Q: What is the target, and where is its binding site?

A: It is an F5/8 type C domain-containing protein from Plasmodiophoridae, possibly a single domain of it. The site is made mostly of loops.

Q: Here is the target sequence: MQSALSAVVRVQVSSVLNRDTASYGKQHLVDRNDQTCWNSDQGLPQSITVTMSRPVDICGVRIVFQGGFVGSRLQAWVKSCGSDTFALEKEFDAEDRNGPQDFLFDVASVERIKIVFTQSSDFFGRITIYHLDILTSTPPTEPA

The binder is a nanobody, starting from this sequence: EVQLVESGGGLVQAGGSLRLSCVASGITFDLKYLAWYRQPPGNERDWVATIYGDRTKYADSVKGRFTVSRDNAKNTLYLQMNSLEPEDTATYYCWDYDRRIWGQGTLVTVSS

Backbone model:
Amino acid sequence: MQSALSAVVRVQVSSVLNRDTASYGKQHLVDRNDQTCWNSDQGLPQSITVTMSRPVDICGVRIVFQGGFVGSRLQAWVKSCGSDTFALEKEFDAEDRNGPQDFLFDVASVERIKIVFTQSSDFFGRITIYHLDILTSTPPTEPA
Amino acid sequence: EVQLVESGGGLVQAGGSLRLSCVASGITFDLKYLAWYRQPPGNERDWVATIYGDRTKYADSVKGRFTVSRDNAKNTLYLQMNSLEPEDTATYYCWDYDRRIWGQGTLVTVSS
Repeated sequence: MQSALSAVVRVQVSSVLNRDTASYGKQHLVDRNDQTCWNSDQGLPQSITVTMSRPVDICGVRIVFQGGFVGSRLQAWVKSCGSDTFALEKEFDAEDRNGPQDFLFDVASVERIKIVFTQSSDFFGRITIYHLDILTSTPPTEPA
Repeated sequence: EVQLVESGGGLVQAGGSLRLSCVASGITFDLKYLAWYRQPPGNERDWVATIYGDRTKYADSVKGRFTVSRDNAKNTLYLQMNSLEPEDTATYYCWDYDRRIWGQGTLVTVSS
């Protein structure tokens, strides 16, 4: 499995803790810096939406949470090439721990991914993520 | 500015116990949402336990062996560690959620 982050053109999130986008904003999901993170505000559901520059065959997502602030129940929604709407692909339970976790599903020609967190291990429904990756089994390289 | 200072670490044999303390100093007021994390040598920092008011949570690896508590009058967070195993060897840090600050850490070494 390989990273498809090179094909990501936009990341959107449902909320940011205290609206402090500099400290906790969406850019920290994909900056490959393990000292920075996205923090949601309190309450559920929370979500991340990823937009690709081109259709990509997806085999899953990788998420690095902060233990104690894990999106413990999550849904993967995808919008494929030629579709106007998101379709639910799969639901997962996440472990309440630090470190990377992979959430596997297979969908061809994906343009957008929406991850919806419906539960959190935090008492107030907050979620902390240090890294989000989009997993592909197909090399992202195209012929010139 | 608030500072967090951990203490109580040291060398202990497997099966032993230690109690760690984390004292808040500086402009100290209501410490609501506190946690313990640990970093084993050469590894990433990992969550251990959380306390908010009377509510507590524990990582599966420490559940039943570790107890988090606090004394609000002393602005002190505690971690009681029982039945220690060599895998518990790490630098232990306290964390204040609201201020997003770490303490300096206290080393616990568990020998067999």

How should I read the results?

A: All structures and outcomes here are computed rather than measured, so any effect on binding is a prediction. Numbering runs sequentially along each chain, with no antibody scheme. Each mutant is compared with the parent, the best design so far.

Q: What does Y33V+R100I do?

A: It is expected to reduce affinity. In the parent, Tyr33 of CDR1 lies against the target's Phe69, Phe123, Phe124 and Arg126 and hydrogen-bonds to Asp122, while Arg100 of CDR3 rests on target Tyr24. The mutant cannot be placed reliably, so its contacts are unknown. Valine lacks both ring and hydroxyl, but either swap could be responsible.

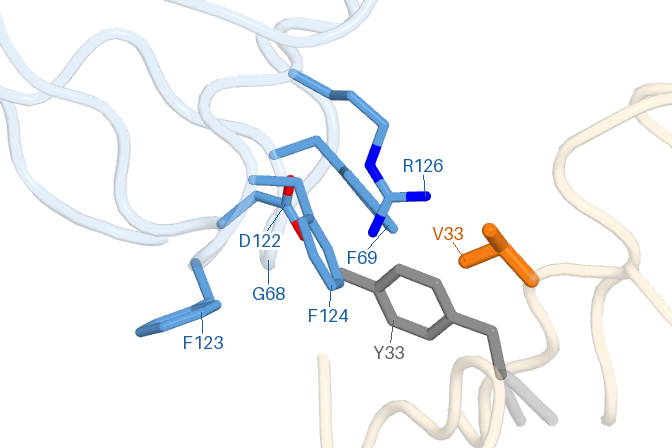
Y33V, with the old side chain gray, the new one orange and target residues, including Phe69, Asp122 and Phe123, blue. Throughout, dashed lines are the polar contacts of just the one model drawn; the text counts only contacts that most of the models share.

Q: What about F29S+K57R?

A: This mutant is superior by the score and becomes the parent. In CDR2, Lys57 touches target Phe123 and hydrogen-bonds to the Ser121 backbone. Arg57 keeps both interactions, packs against Ser121 and adds a salt bridge to target Asp96. That charge pair may help, though a contribution from F29S remains possible, even with neither residue at that CDR1 position in steady contact with the target.

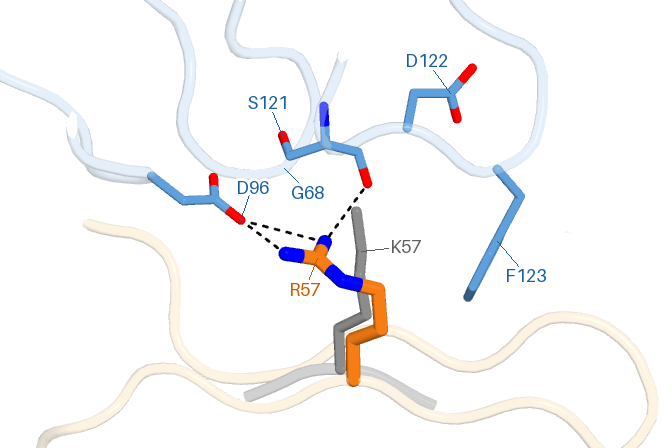
K57R beside target Asp96, Ser121 and Phe123.

Q: How does D30S+R100H fare?

A: It is far inferior by the score. Asp30 of CDR1 has no lasting target contact, whereas Arg100 in this parent meets target Tyr24 and hydrogen-bonds to Asn39. The shorter histidine may fail to replace it, but the mutant's placement is too uncertain to tell.

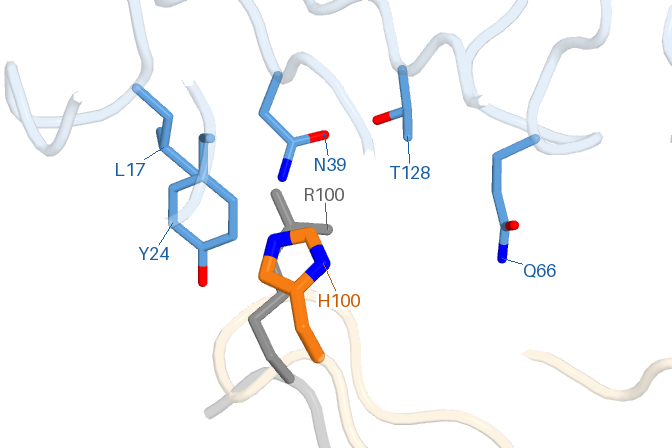
R100H near target Tyr24 and Asn39.

Q: And W95S+Y97E?

A: A large drop in affinity is expected. Both of the parent's CDR3 rings lean on target Phe69, with Trp95 also touching Gln66, and Tyr97 packing against and hydrogen-bonding to Arg126. Glutamate could in principle pair with that arginine, yet no dependable complex emerges. Losing two aromatic surfaces probably costs too much.

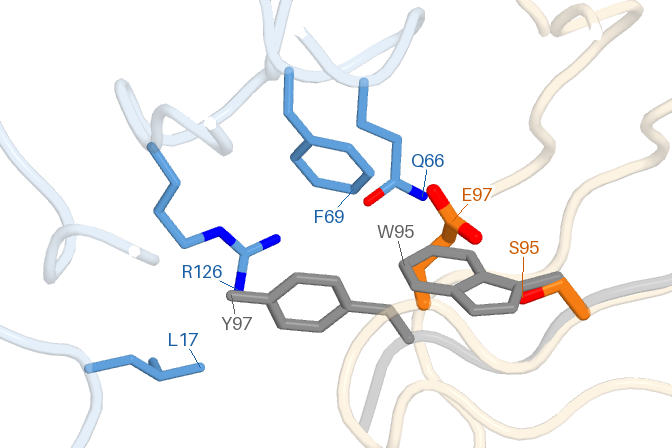
W95S+Y97E overlaid on the parent's pose, with target Gln66, Phe69 and Arg126.

Q: What happens with Y33F+R100K?

A: It is expected to reduce affinity sharply, and its position on the target is unresolved. Phenylalanine lacks the hydroxyl that Tyr33 offers target Asp122. Lysine keeps the charge of Arg100 but lacks its flat, hydrogen-bonding end, which may suit target Tyr24 and Asn39. Either conservative swap could carry the cost.

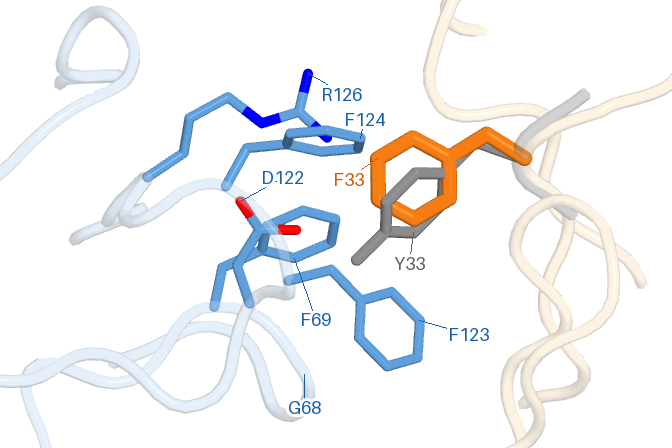
Y33F overlaid on the parent's pose, with target Phe69, Asp122 and Phe123.

Q: What is the result of Y52V+R55W?

A: The score rates it far inferior. In the parent's CDR2, Tyr52 sits against target Phe123 and Phe124, and Arg55 also touches Phe123. The mutant has no reliable binding arrangement. Valine may cover those rings poorly, or tryptophan may be too bulky beside them.

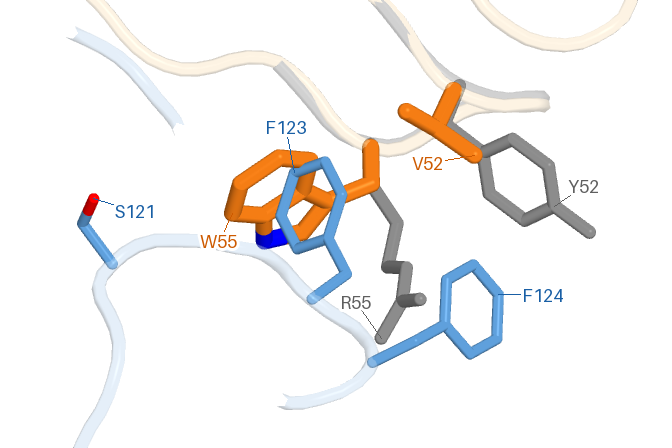
Y52V+R55W overlaid on the parent's pose, with target Phe123 and Phe124.

Q: How about Y97F+R100Q?

A: This pair is expected to enhance affinity, and both swaps are carried forward. Phe97 gives up the hydrogen bond to target Arg126, still packs against it and Phe69, and gains contact with Leu17. Gln100 preserves arginine's contacts with target Tyr24 and Asn39, suggesting that positive charge is dispensable there. Elsewhere, binder Asp46 stops touching target Asn98. A nonpolar ring beside leucine is a plausible source of the gain.

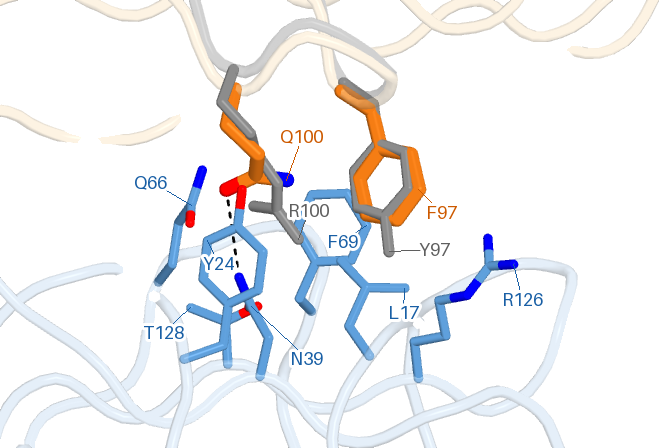
Y97F+R100Q among target Leu17, Tyr24, Asn39, Phe69 and Arg126.

Q: What does Y33F+Y52K give?

A: A far inferior design by the score, with no trustworthy fit. It removes the Tyr33 hydroxyl that bonds to target Asp122 and puts a flexible, charged chain where Tyr52 meets target Phe123 and Phe124. Both losses could matter.

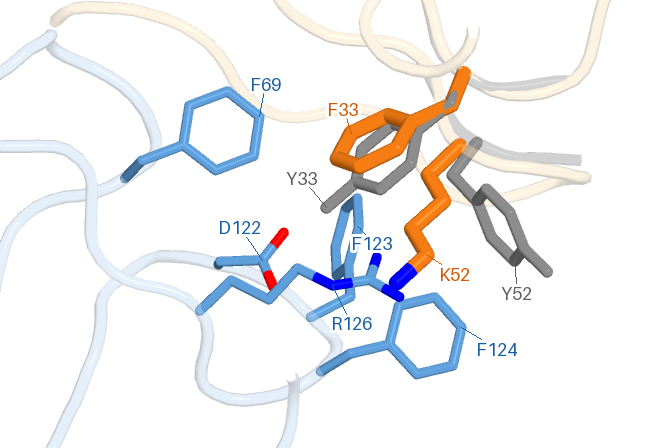
Y33F+Y52K overlaid on the parent's pose, with target Asp122, Phe123 and Phe124.

Q: And Y33R+Y52F?

A: Affinity is expected to fall steeply. Arginine might pair with target Asp122, but probably replaces Tyr33 poorly among the target's phenylalanines. Phe52 retains a ring for target Phe123 and Phe124, though the modeled complex is too uncertain to show whether it reaches them.

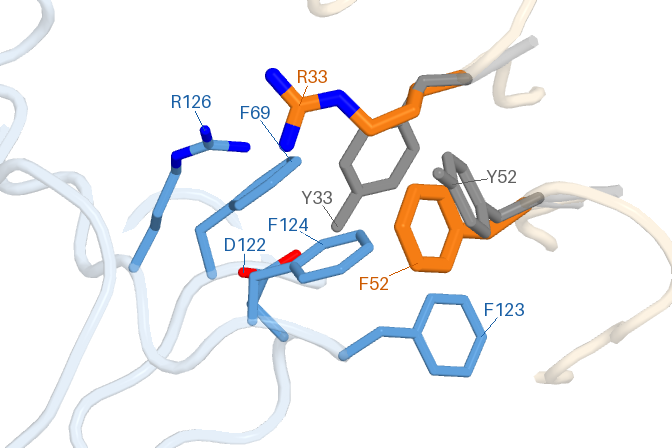
Y33R+Y52F overlaid on the parent's pose, with target Phe69, Asp122, Phe123 and Phe124.

Q: Where does W95L+F97D stand?

A: It is far inferior to the parent by the score. Trp95 touches target Phe69, and Phe97 covers Leu17, Phe69 and Arg126. The mutant finds no convincing placement, perhaps because leucine offers less surface and aspartate brings charge into a partly hydrophobic patch.

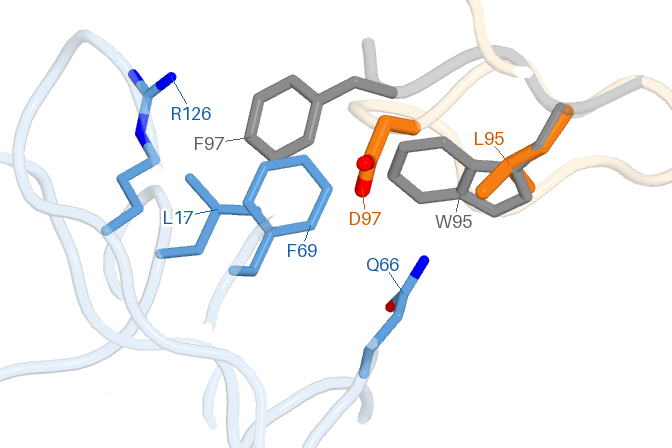
W95L+F97D overlaid on the parent's pose, with target Leu17, Phe69 and Arg126.

Q: What comes of Y52F+Q100D?

A: It is expected to reduce affinity greatly, and its contacts cannot be assigned. Aspartate is charged and shorter than Gln100, so it may miss target Tyr24 and Asn39. Tyr52 packs against target Phe123 and Phe124 without a hydrogen bond to the target, so its contacts give no clear reason to need the hydroxyl.

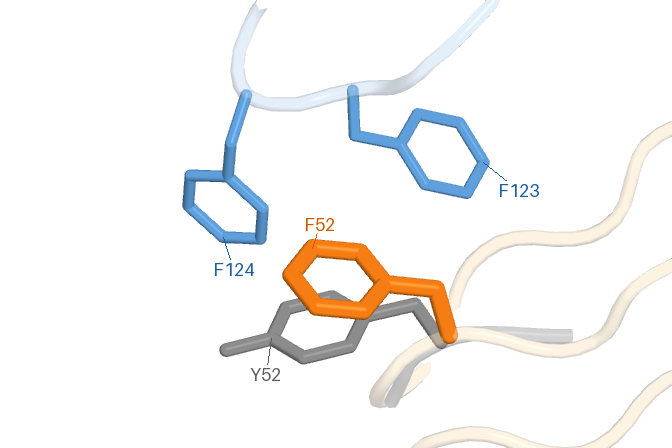
Y52F overlaid on the parent's pose, with target Phe123 and Phe124.

Q: How does Y33H+Q100I compare?

A: By the score it is much inferior, and no settled pose appears. Histidine may be too short to reproduce the bond from Tyr33 to target Asp122. Isoleucine's side chain cannot hydrogen-bond to target Asn39 as glutamine's can.

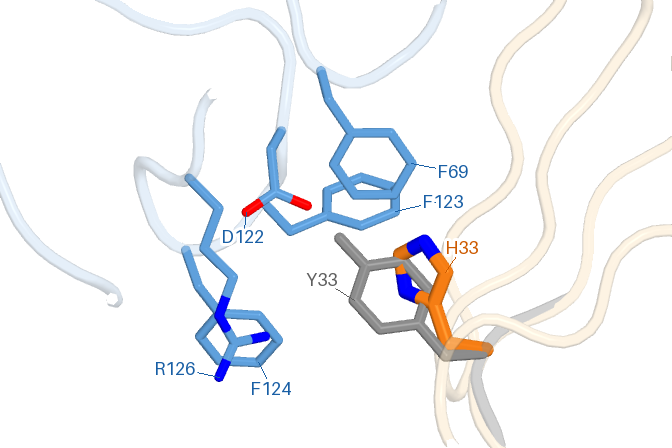
Y33H overlaid on the parent's pose, with target Phe69, Asp122 and Phe123.

Q: What about R57Y+W95Y?

A: A major reduction in affinity is expected. Tyrosine cannot form the salt bridge between Arg57 and target Asp96, and it offers target Phe69 a smaller ring than Trp95 does. With the mutant's binding geometry in doubt, neither explanation is established.

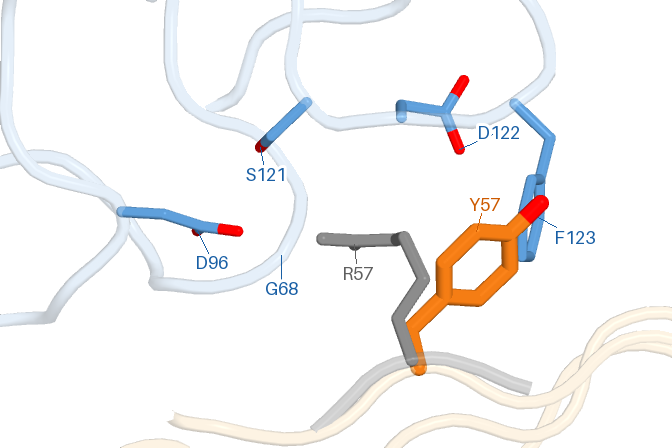
R57Y overlaid on the parent's pose, with target Asp96, Ser121 and Phe123.

Q: And Y33I+Y52L?

A: This mutant is far inferior by the score and cannot be positioned with confidence. The replacements are hydrophobic, but lack the flat rings that meet target Phe123 and Phe124 and the hydroxyl that reaches Asp122. Hydrophobicity alone seems insufficient here.

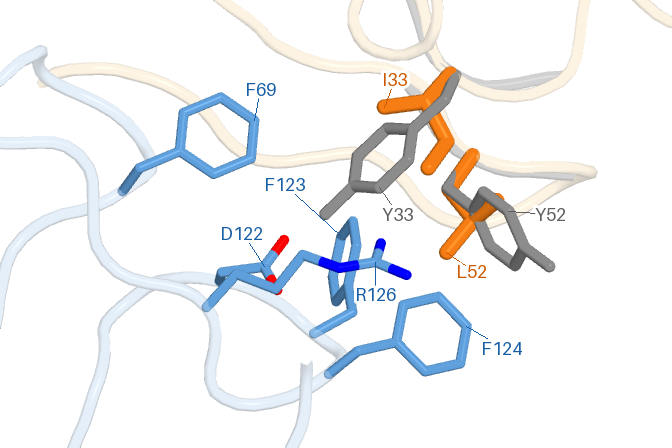
Y33I+Y52L overlaid on the parent's pose, with target Asp122, Phe123 and Phe124.

Q: What does D30G+R57K do?

A: It is expected to enhance affinity and becomes the parent. The restored Lys57 loses the salt bridge to target Asp96 and the packing against Ser121. It keeps the Phe123 contact and the Ser121 backbone bond, and adds a bond to the target's Gly68 backbone. The salt bridge therefore looks optional, which cautions against crediting it for the earlier gain. Neither Asp30 nor Gly30 steadily touches the target, so any benefit there is probably indirect, perhaps through CDR1 shape or charge.

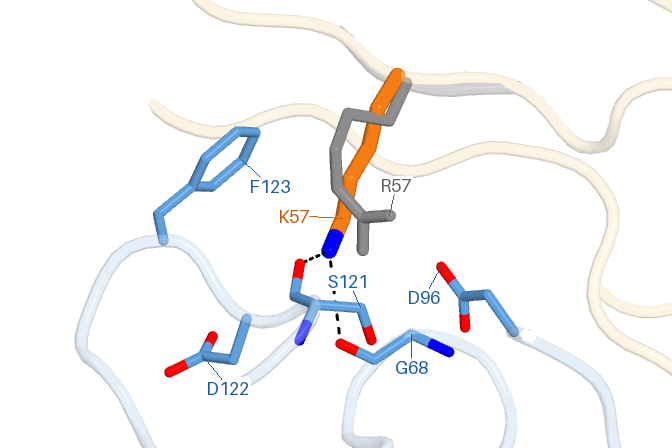
R57K beside target Gly68, Asp96, Ser121 and Phe123.

Q: How does T56V+F97Y fare?

A: It is inferior by the score. Tyr97 regains the hydrogen bond to target Arg126 but loses contact with Leu17. In CDR2, Thr56 only grazes target Phe123, and Val56 makes no consistent contact. This fits a preference for phenylalanine at binder position 97, although T56V may share the cost.

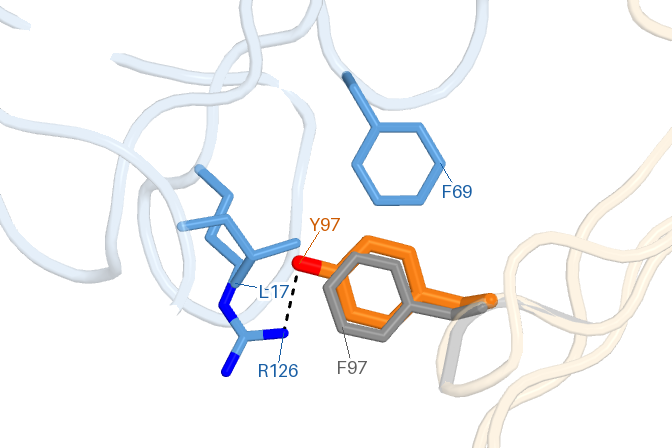
F97Y beside target Leu17, Phe69 and Arg126.

Q: What happens with Y33H+T50V?

A: It is expected to reduce affinity substantially, leaving no reliable model of the complex. Thr50 of CDR2 just brushes target Phe123, while Tyr33 engages Phe69, Asp122, Phe123 and Phe124. Losing the tyrosine is the likelier cause, though the swaps are not separated.

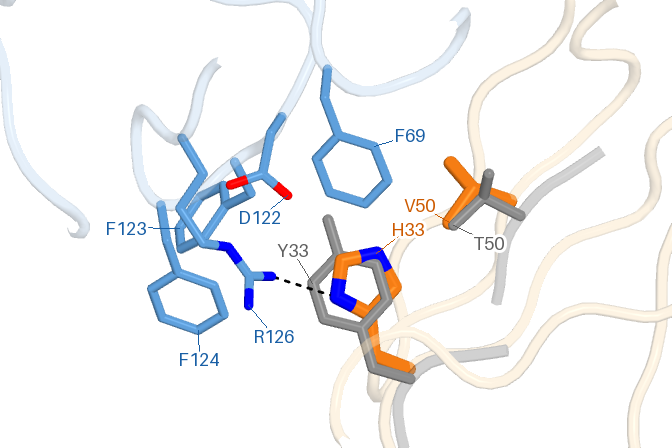
Y33H+T50V overlaid on the parent's pose, with target Phe69, Asp122 and Phe123.

Q: Which design is best overall?

A: The one carrying F29S+D30G+Y97F+R100Q, with position 57 back at lysine. It is far superior to the start by the score, and its interface is predicted with confidence.

Its sequence is: EVQLVESGGGLVQAGGSLRLSCVASGITSGLKYLAWYRQPPGNERDWVATIYGDRTKYADSVKGRFTVSRDNAKNTLYLQMNSLEPEDTATYYCWDFDRQIWGQGTLVTVSS

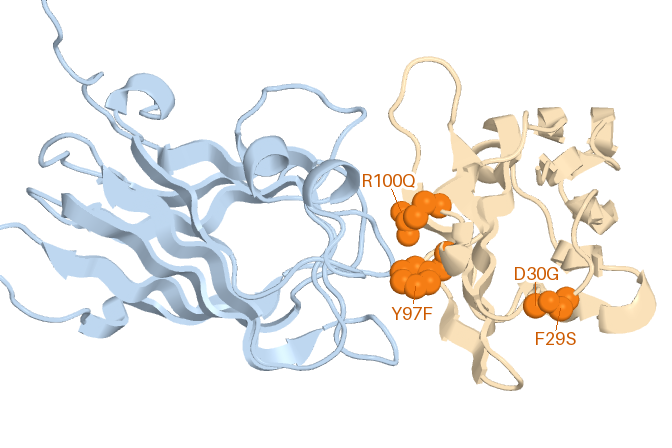
The whole final complex, with the target pale blue, the binder pale orange and side chains that differ from the start as orange spheres.

Q: What does this target want from a binder?

A: The predictions favor aromatic side chains against the target's Phe69, Phe123 and Phe124. On the binder, that means Tyr33, whose hydroxyl also reaches target Asp122, along with Tyr52, Trp95 and Phe97, which extends the packing to target Leu17.

Around those rings, they favor lysine or arginine at binder position 57, reaching the target's Ser121 backbone, and glutamine or arginine at position 100, against target Tyr24. Binder Arg55 adds contact with target Phe123. The framework takes part too, though no swap probes it: Tyr37 hydrogen-bonds to target Gln66 and Gly67, Asp46 and Trp47 bond to Asn98, and Trp47 covers Gly67, Gly68 and Asp96. Small residues at binder positions 29 and 30 accompany gains without steady contacts.

The predictions disfavor mutants that replace Tyr33, Tyr52 or Trp95, even with other aromatics, put an acid at 97 or 100, or put isoleucine, histidine or lysine at 100. Because every mutant pairs two swaps, these preferences are inferred from the overall pattern.